# Side-chain changes in a nanobody against a bacterial nucleotidyltransferase domain protein

The target is a bacterial polymerase beta nucleotidyltransferase domain-containing protein: MDFGLKEFDLSYIIKKVSEFNEIEKAVIFGSRAKGNYKAGSDIDIAIMGDKVNFDVMSKLHSLLEDRGPLPYLFDIIDYTHLNHDELKAHIDRVGKVIYEKTVSNEKE

The starting nanobody, numbered sequentially along its chain, is: EVQLVESGGGLVQPGGSLRLSCAASGFTRRIFLMAWFRQAPGKEREFVAESIRGFGARYGASVVGRFTMSRDDSKNTVYLQMNSLRAEDTAVYYCAAVTRFFTPNGPYYWGQGTLVTVSS

This is the structural model for those sequences.
Amino acid sequence: MDFGLKEFDLSYIIKKVSEFNEIEKAVIFGSRAKGNYKAGSDIDIAIMGDKVNFDVMSKLHSLLEDRGPLPYLFDIIDYTHLNHDELKAHIDRVGKVIYEKTVSNEKE
Amino acid sequence: EVQLVESGGGLVQPGGSLRLSCAASGFTRRIFLMAWFRQAPGKEREFVAESIRGFGARYGASVVGRFTMSRDDSKNTVYLQMNSLRAEDTAVYYCAAVTRFFTPNGPYYWGQGTLVTVSS
């Protein structure tokens, strides 16, 4: 799965997501997951984790868009704590998992 | 600088209609979510309607069937068509927007509000 992204760009996204212990799983959704994206399409990412909060989301967005080397705009959402049934159903149907924290990756 | 400017409020009789507008400016990217909230004097702010880009609108229970939200992306503007207005719809109506990231705590951008008074 490449979502219309270069291998380096996808690996960068996954690396930055994995740097947050609060994040249990990350899912790309929207046009890049469906395959009907355009060159300028945003990258839509759903973030899951009971400990995910405003500060985590703000810092992650900054690392992906403001401070990173990537040319994309990002929209990220706190899937676990939002009550948007239609959006969640969409993500569940079309989303593609790009990162999932395993038990062996939980330390300290 | 980002701004949300509501317009179209006013005095209307029960059973009447109004159309509110919210013009967004200064956003450097597409807006993920646009919403309408309202606040009557002495009450907490109440959800009215929202539209996530790429999805149909959804509505609060007190207004479903009477209000219709729409977007005009070419003008970066959202509308709230309010029909069959009742006295309890009297409130200041606020436009809100979300971009970049979305959590239960925002971050919402808010307009200044427009007053709707439903009175005979």

All structures and outcomes here come from computation, and none has been measured.

## Candidate 1: F32M/F102Y

The F32M/F102Y variant is predicted to bind more tightly than the starting design, and both changes are kept. In CDR1, M32 still touches target D75 but leaves I77. In CDR3, Y102 preserves the backbone hydrogen bonds to target I76 and D78, while losing H84. Binder G56 gains backbone hydrogen bonds to target H84 and E86, which may help, but neither change can be credited separately.

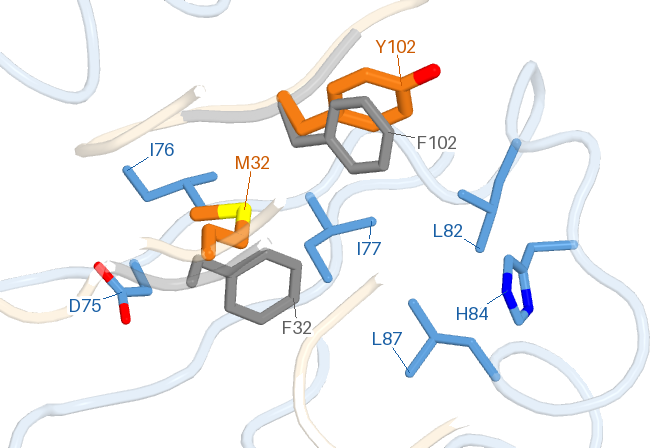
F32M/F102Y near target D75, I77, L82 and H84, with old side chains gray, new ones orange and target residues blue. The close-ups each come from a single predicted structure, whose polar contacts are dashed; the discussion ignores those that don't recur across predictions.

## Candidate 2: F101T/T103P

The binder bearing F101T/T103P is expected to stick far worse than the best design so far. F101 lies against target F54, M57, S58, H61 and I76, whereas threonine reaches only M57 and H61. Proline at 103 gives up target F54 and a hydrogen bond to D78. Either loss could contribute.

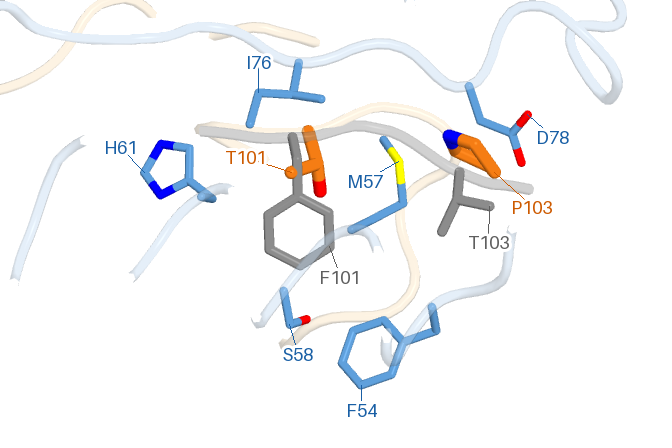
F101T/T103P beside target F54, M57, H61 and D78.

## Candidate 3: M32R

In the presence of M32R, predicted binding is diminished. Where methionine simply touches target D75, arginine forms salt bridges with D44 and D75. However, binder R53 loses its bridges to those same residues, suggesting that the new charge merely displaces an existing partner.

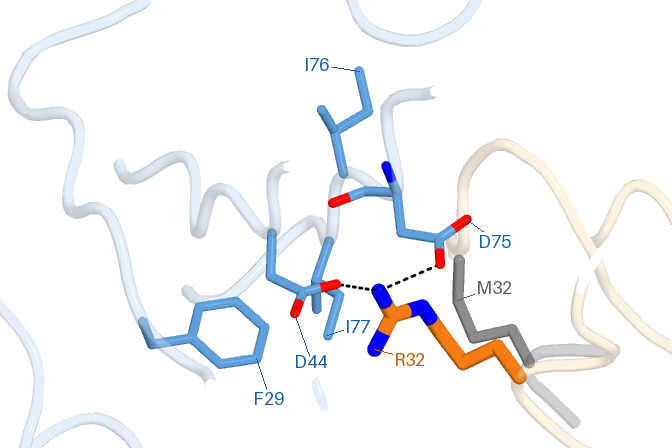
M32R beside target D44, D75 and I77.

## Candidate 4: R30H/E50T

By prediction, the R30H/E50T variant binds less tightly than the best design so far. R30 forms salt bridges with target D42, D44 and D75, while the shorter, mostly neutral histidine offers only a hydrogen bond to D75. In CDR2, E50T removes a marginal contact with target N83 and H84. Lost charge pairing is plausible as the cause, but is not isolated.

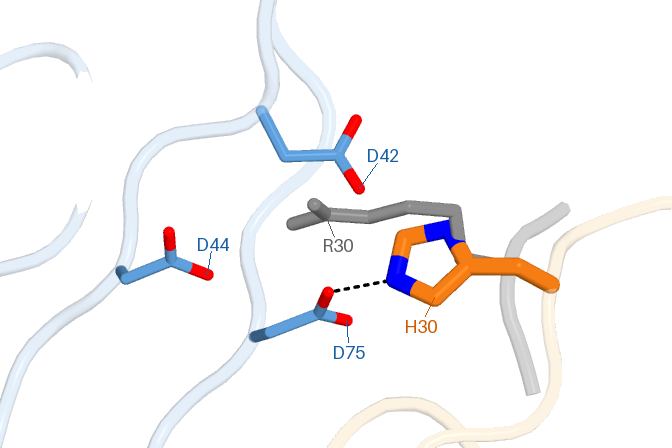
R30H beside target D42, D44 and D75.

## Candidate 5: F101S

The binder bearing F101S is modelled to stick far worse. Of the target residues around the phenyl ring, serine touches only M57, and binder R30 also loses salt bridges. This single change suggests that the largely hydrophobic patch needs a large nonpolar partner.

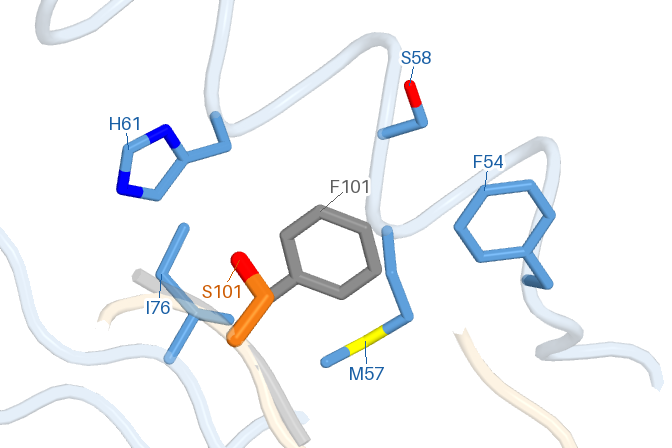
F101S beside target F54, M57, S58, H61 and I76.

## Candidate 6: R29L

With R29L, predicted binding is greatly diminished. In CDR1, R29 bridges to target E65 and D75, rests against L73 and hydrogen-bonds to the F74 backbone. Leucine can supply neither the charge nor the hydrogen bond, a likely explanation, although the variant cannot be placed reliably enough to inspect its contacts.

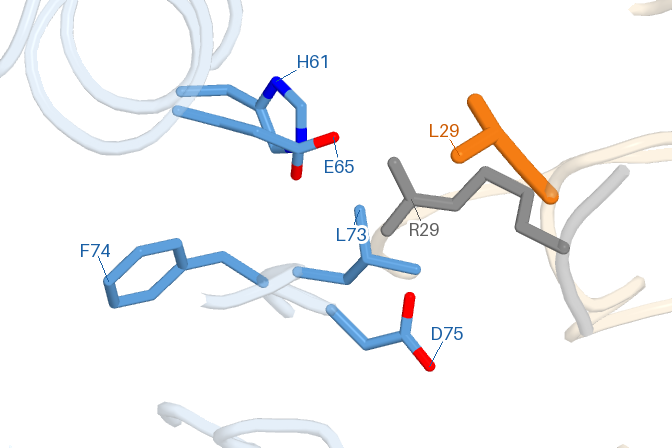
R29L, laid onto the earlier design's pose, near target E65, L73, F74 and D75.

## Candidate 7: I52F

Taken alone, I52F is predicted to tighten binding, and it joins the best design so far. Isoleucine at this CDR2 position touches target H84 and L87. Phenylalanine keeps both and extends to L82, so the larger ring probably covers this mostly nonpolar surface more fully.

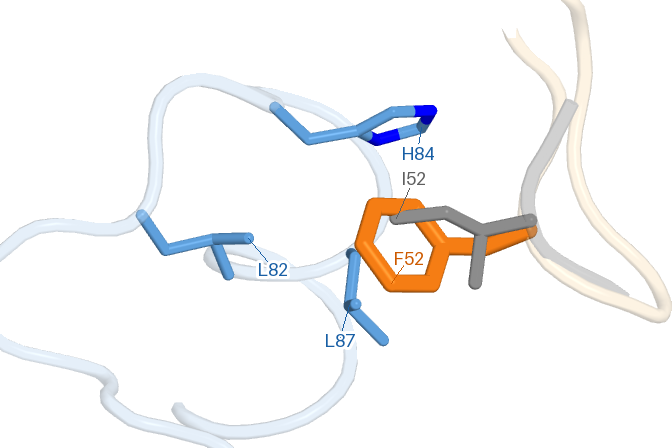
I52F beside target L82, H84 and L87.

## Candidate 8: F101P

The binder bearing F101P is expected to stick far worse than the best design so far. Proline retains target M57, H61 and I76 but misses F54 and S58, and binder R29 loses its hold on target E65, L73 and F74. New salt bridges elsewhere do not compensate. Nonpolar character without the ring's reach seems insufficient.

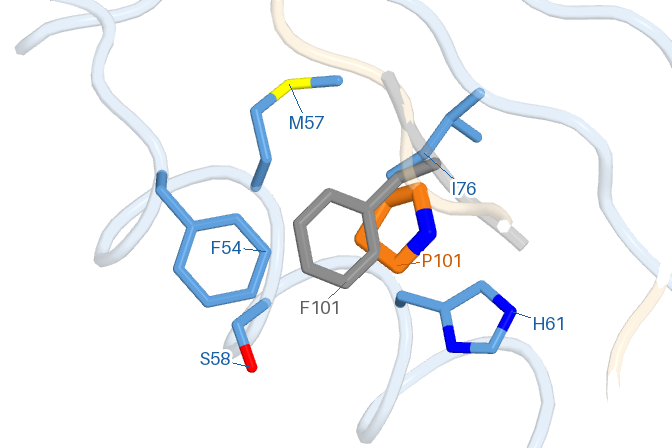
F101P beside target F54, M57, S58, H61 and I76.

## Candidate 9: R58K

In the presence of R58K, computed binding is essentially unaffected, so R58 stays. Both side chains hydrogen-bond to the backbone of target N83, and lysine adds a further hydrogen bond to that residue. Either long, basic side chain apparently serves at this CDR2 position.

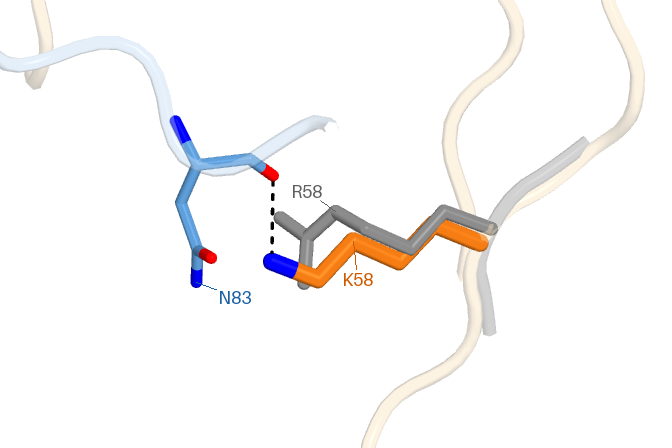
R58K beside target N83.

## Candidate 10: F52I/F101P

The F52I/F101P variant is predicted to bind much less tightly than the best design so far. Restoring isoleucine gives up target L82, while proline again misses F54 and S58. F101P already causes a large predicted drop by itself, so it probably accounts for most of this one.

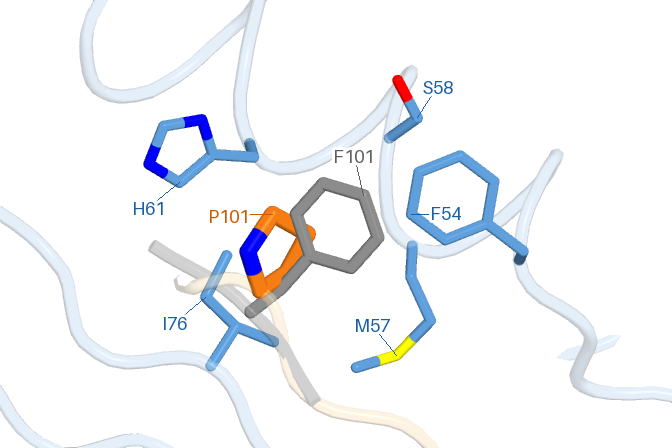
F101P beside target F54, M57, S58, H61 and I76.

## Candidate 11: Y102Q

The binder bearing Y102Q is modelled to stick far worse. Glutamine keeps the backbone hydrogen bonds to target I76 and D78 but loses tyrosine's contact with L82, which binder F52 also leaves. Backbone pairing alone seems inadequate, and the ring may help organize the packing around it.

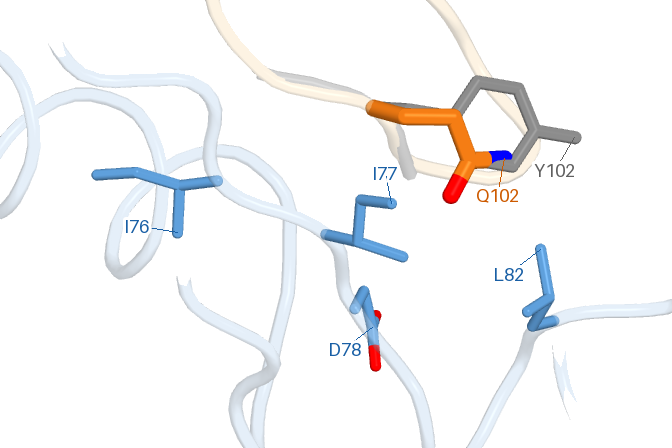
Y102Q beside target I76, I77, D78 and L82.

## Candidate 12: F52T

With F52T, predicted binding is diminished. Threonine gains a hydrogen bond to target H84 but no longer reaches L82 or L87. The polar bond is apparently a poor exchange for covering those leucines.

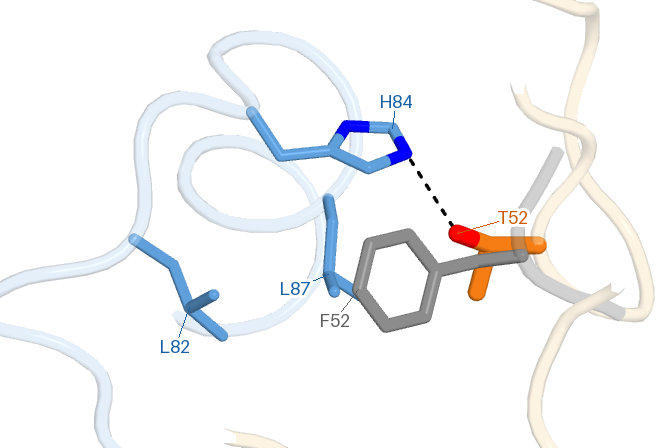
F52T beside target L82, H84 and L87.

## Candidate 13: G106I

Taken alone, the G106I variant is expected to bind about as tightly as the best design so far, and it is not adopted. This CDR3 glycine has no lasting contact, while isoleucine reaches target F54. Binder F101 and P107 already touch that residue, perhaps leaving little to gain.

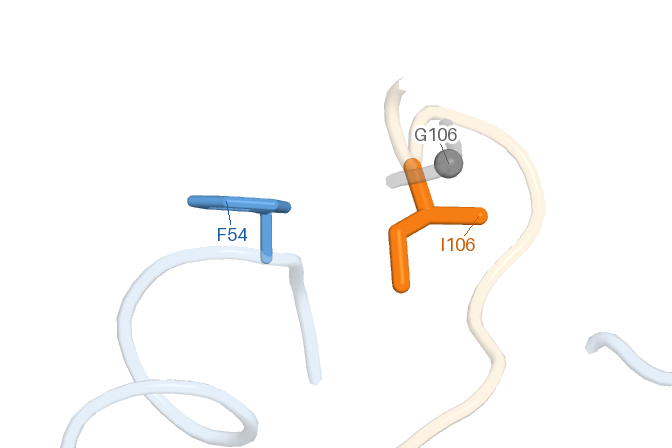
G106I beside target F54.

## Candidate 14: R30N

The binder bearing R30N is predicted to stick about as well, and R30 remains. In this comparison, arginine and asparagine both merely graze target D42. The R30 salt bridges seen earlier thus appear changeable, a caution against blaming R30H alone for the outcome of R30H/E50T.

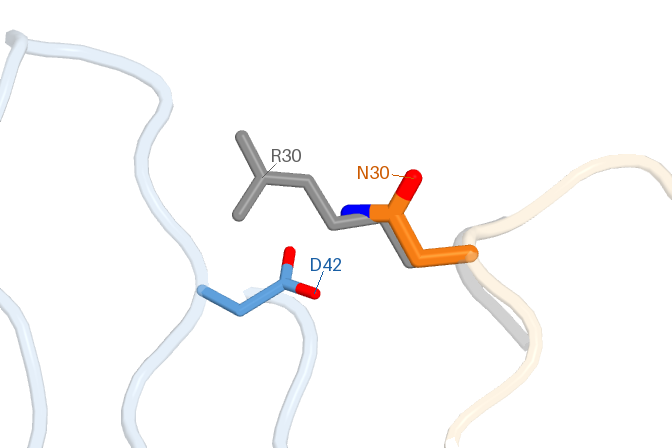
R30N beside target D42.

## Candidate 15: F55W/G56A

In the presence of F55W/G56A, modelled binding is about unchanged, and neither change is kept. Tryptophan meets the same helical target residues as phenylalanine: E86, L87 and H90. Alanine loses the backbone hydrogen bonds that G56 makes to target H84 and E86. These CDR2 changes could each be neutral or could offset one another.

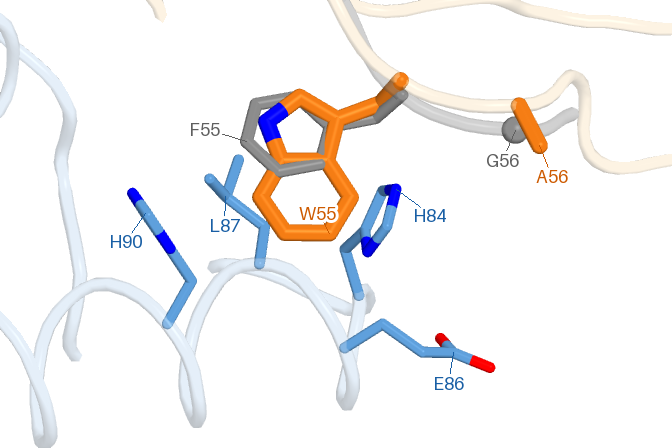
F55W/G56A beside target H84, E86, L87 and H90.

## Candidate 16: F52S

Taken alone, F52S is predicted to weaken binding. Serine only brushes target H84 and leaves L82 and L87 altogether. Together with isoleucine and threonine, it supports the inference that this site rewards a large hydrophobic side chain.

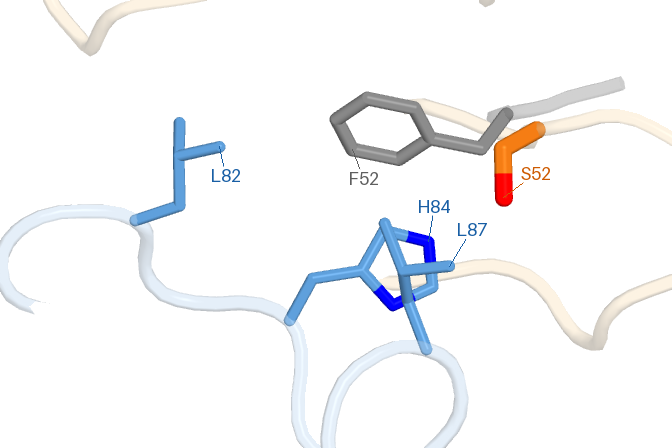
F52S beside target L82, H84 and L87.

## Candidate 17: V98I

The binder bearing V98I is expected to stick better than the best design so far, and the change is kept. Neither side chain at this CDR3 position holds a contact with the target. Binder Y102 gains target I77, and binder T103 trades target D78 for M57. The extra bulk may adjust the loop, but the contacts give no clear explanation.

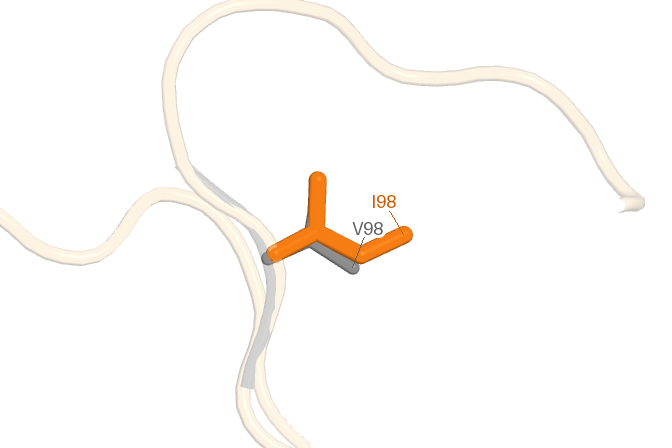
V98I, with no target residue close enough to be drawn.

## Candidate 18: G56E/F101R

With G56E/F101R, predicted binding is greatly diminished, and the modelled placement is too uncertain to interpret. Glutamate would put negative charge where G56 hydrogen-bonds to target H84 and the acidic E86. Arginine would put positive charge on the hydrophobic patch that F101 covers. Either could be unfavorable.

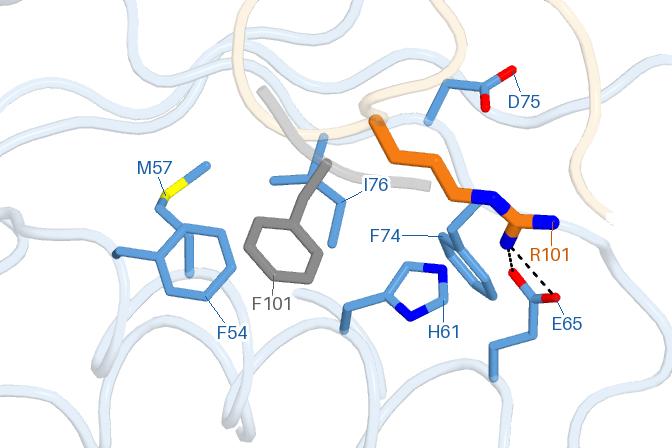
F101R near target F54, M57, H61 and I76.

## F32M/I52F/V98I/F102Y

The best design overall carries these four changes. It has a confidently modelled interface and is predicted to bind far better than the start.

Its sequence is: EVQLVESGGGLVQPGGSLRLSCAASGFTRRIMLMAWFRQAPGKEREFVAESFRGFGARYGASVVGRFTMSRDDSKNTVYLQMNSLRAEDTAVYYCAAITRFYTPNGPYYWGQGTLVTVSS

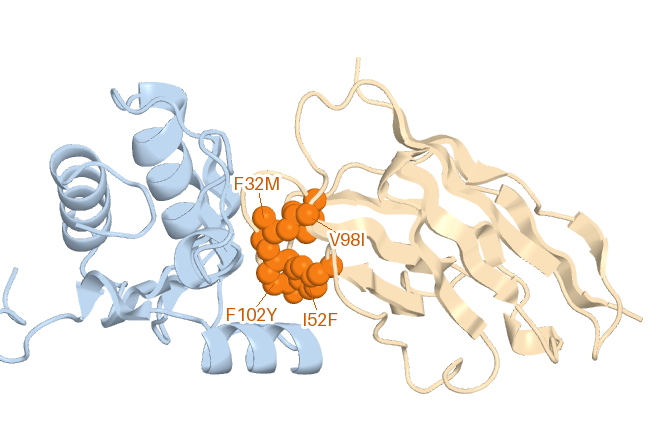
The whole final complex, with the target pale blue, the binder pale orange and side chains that differ from the start as orange spheres.

## What this target wants from a binder

The predictions favor aromatic rings on the target's nonpolar surfaces. Binder F101 covers target F54, M57, H61 and I76, and every candidate replacing it fares far worse. Binder F52 spans target L82, H84 and L87, where smaller side chains do less well. Binder Y102 combines backbone pairing to target I76 and D78 with ring contacts to I77 and L82. Binder position 55 lies against target E86, L87 and H90, and is aromatic in every candidate.

They also favor arginine at binder position 29, facing target E65 and D75. Binder R100 adds salt bridges to target E65 and D66, though it is never varied. Isoleucine is preferred to valine at binder position 98, probably indirectly, while positions 30, 58 and 106 tolerate the single changes tried.

The predictions argue against shrinking the rings at binder positions 52 and 101, putting glutamine at 102, replacing R29 with leucine, or adding an arginine at 32 that competes for acidic residues already engaged.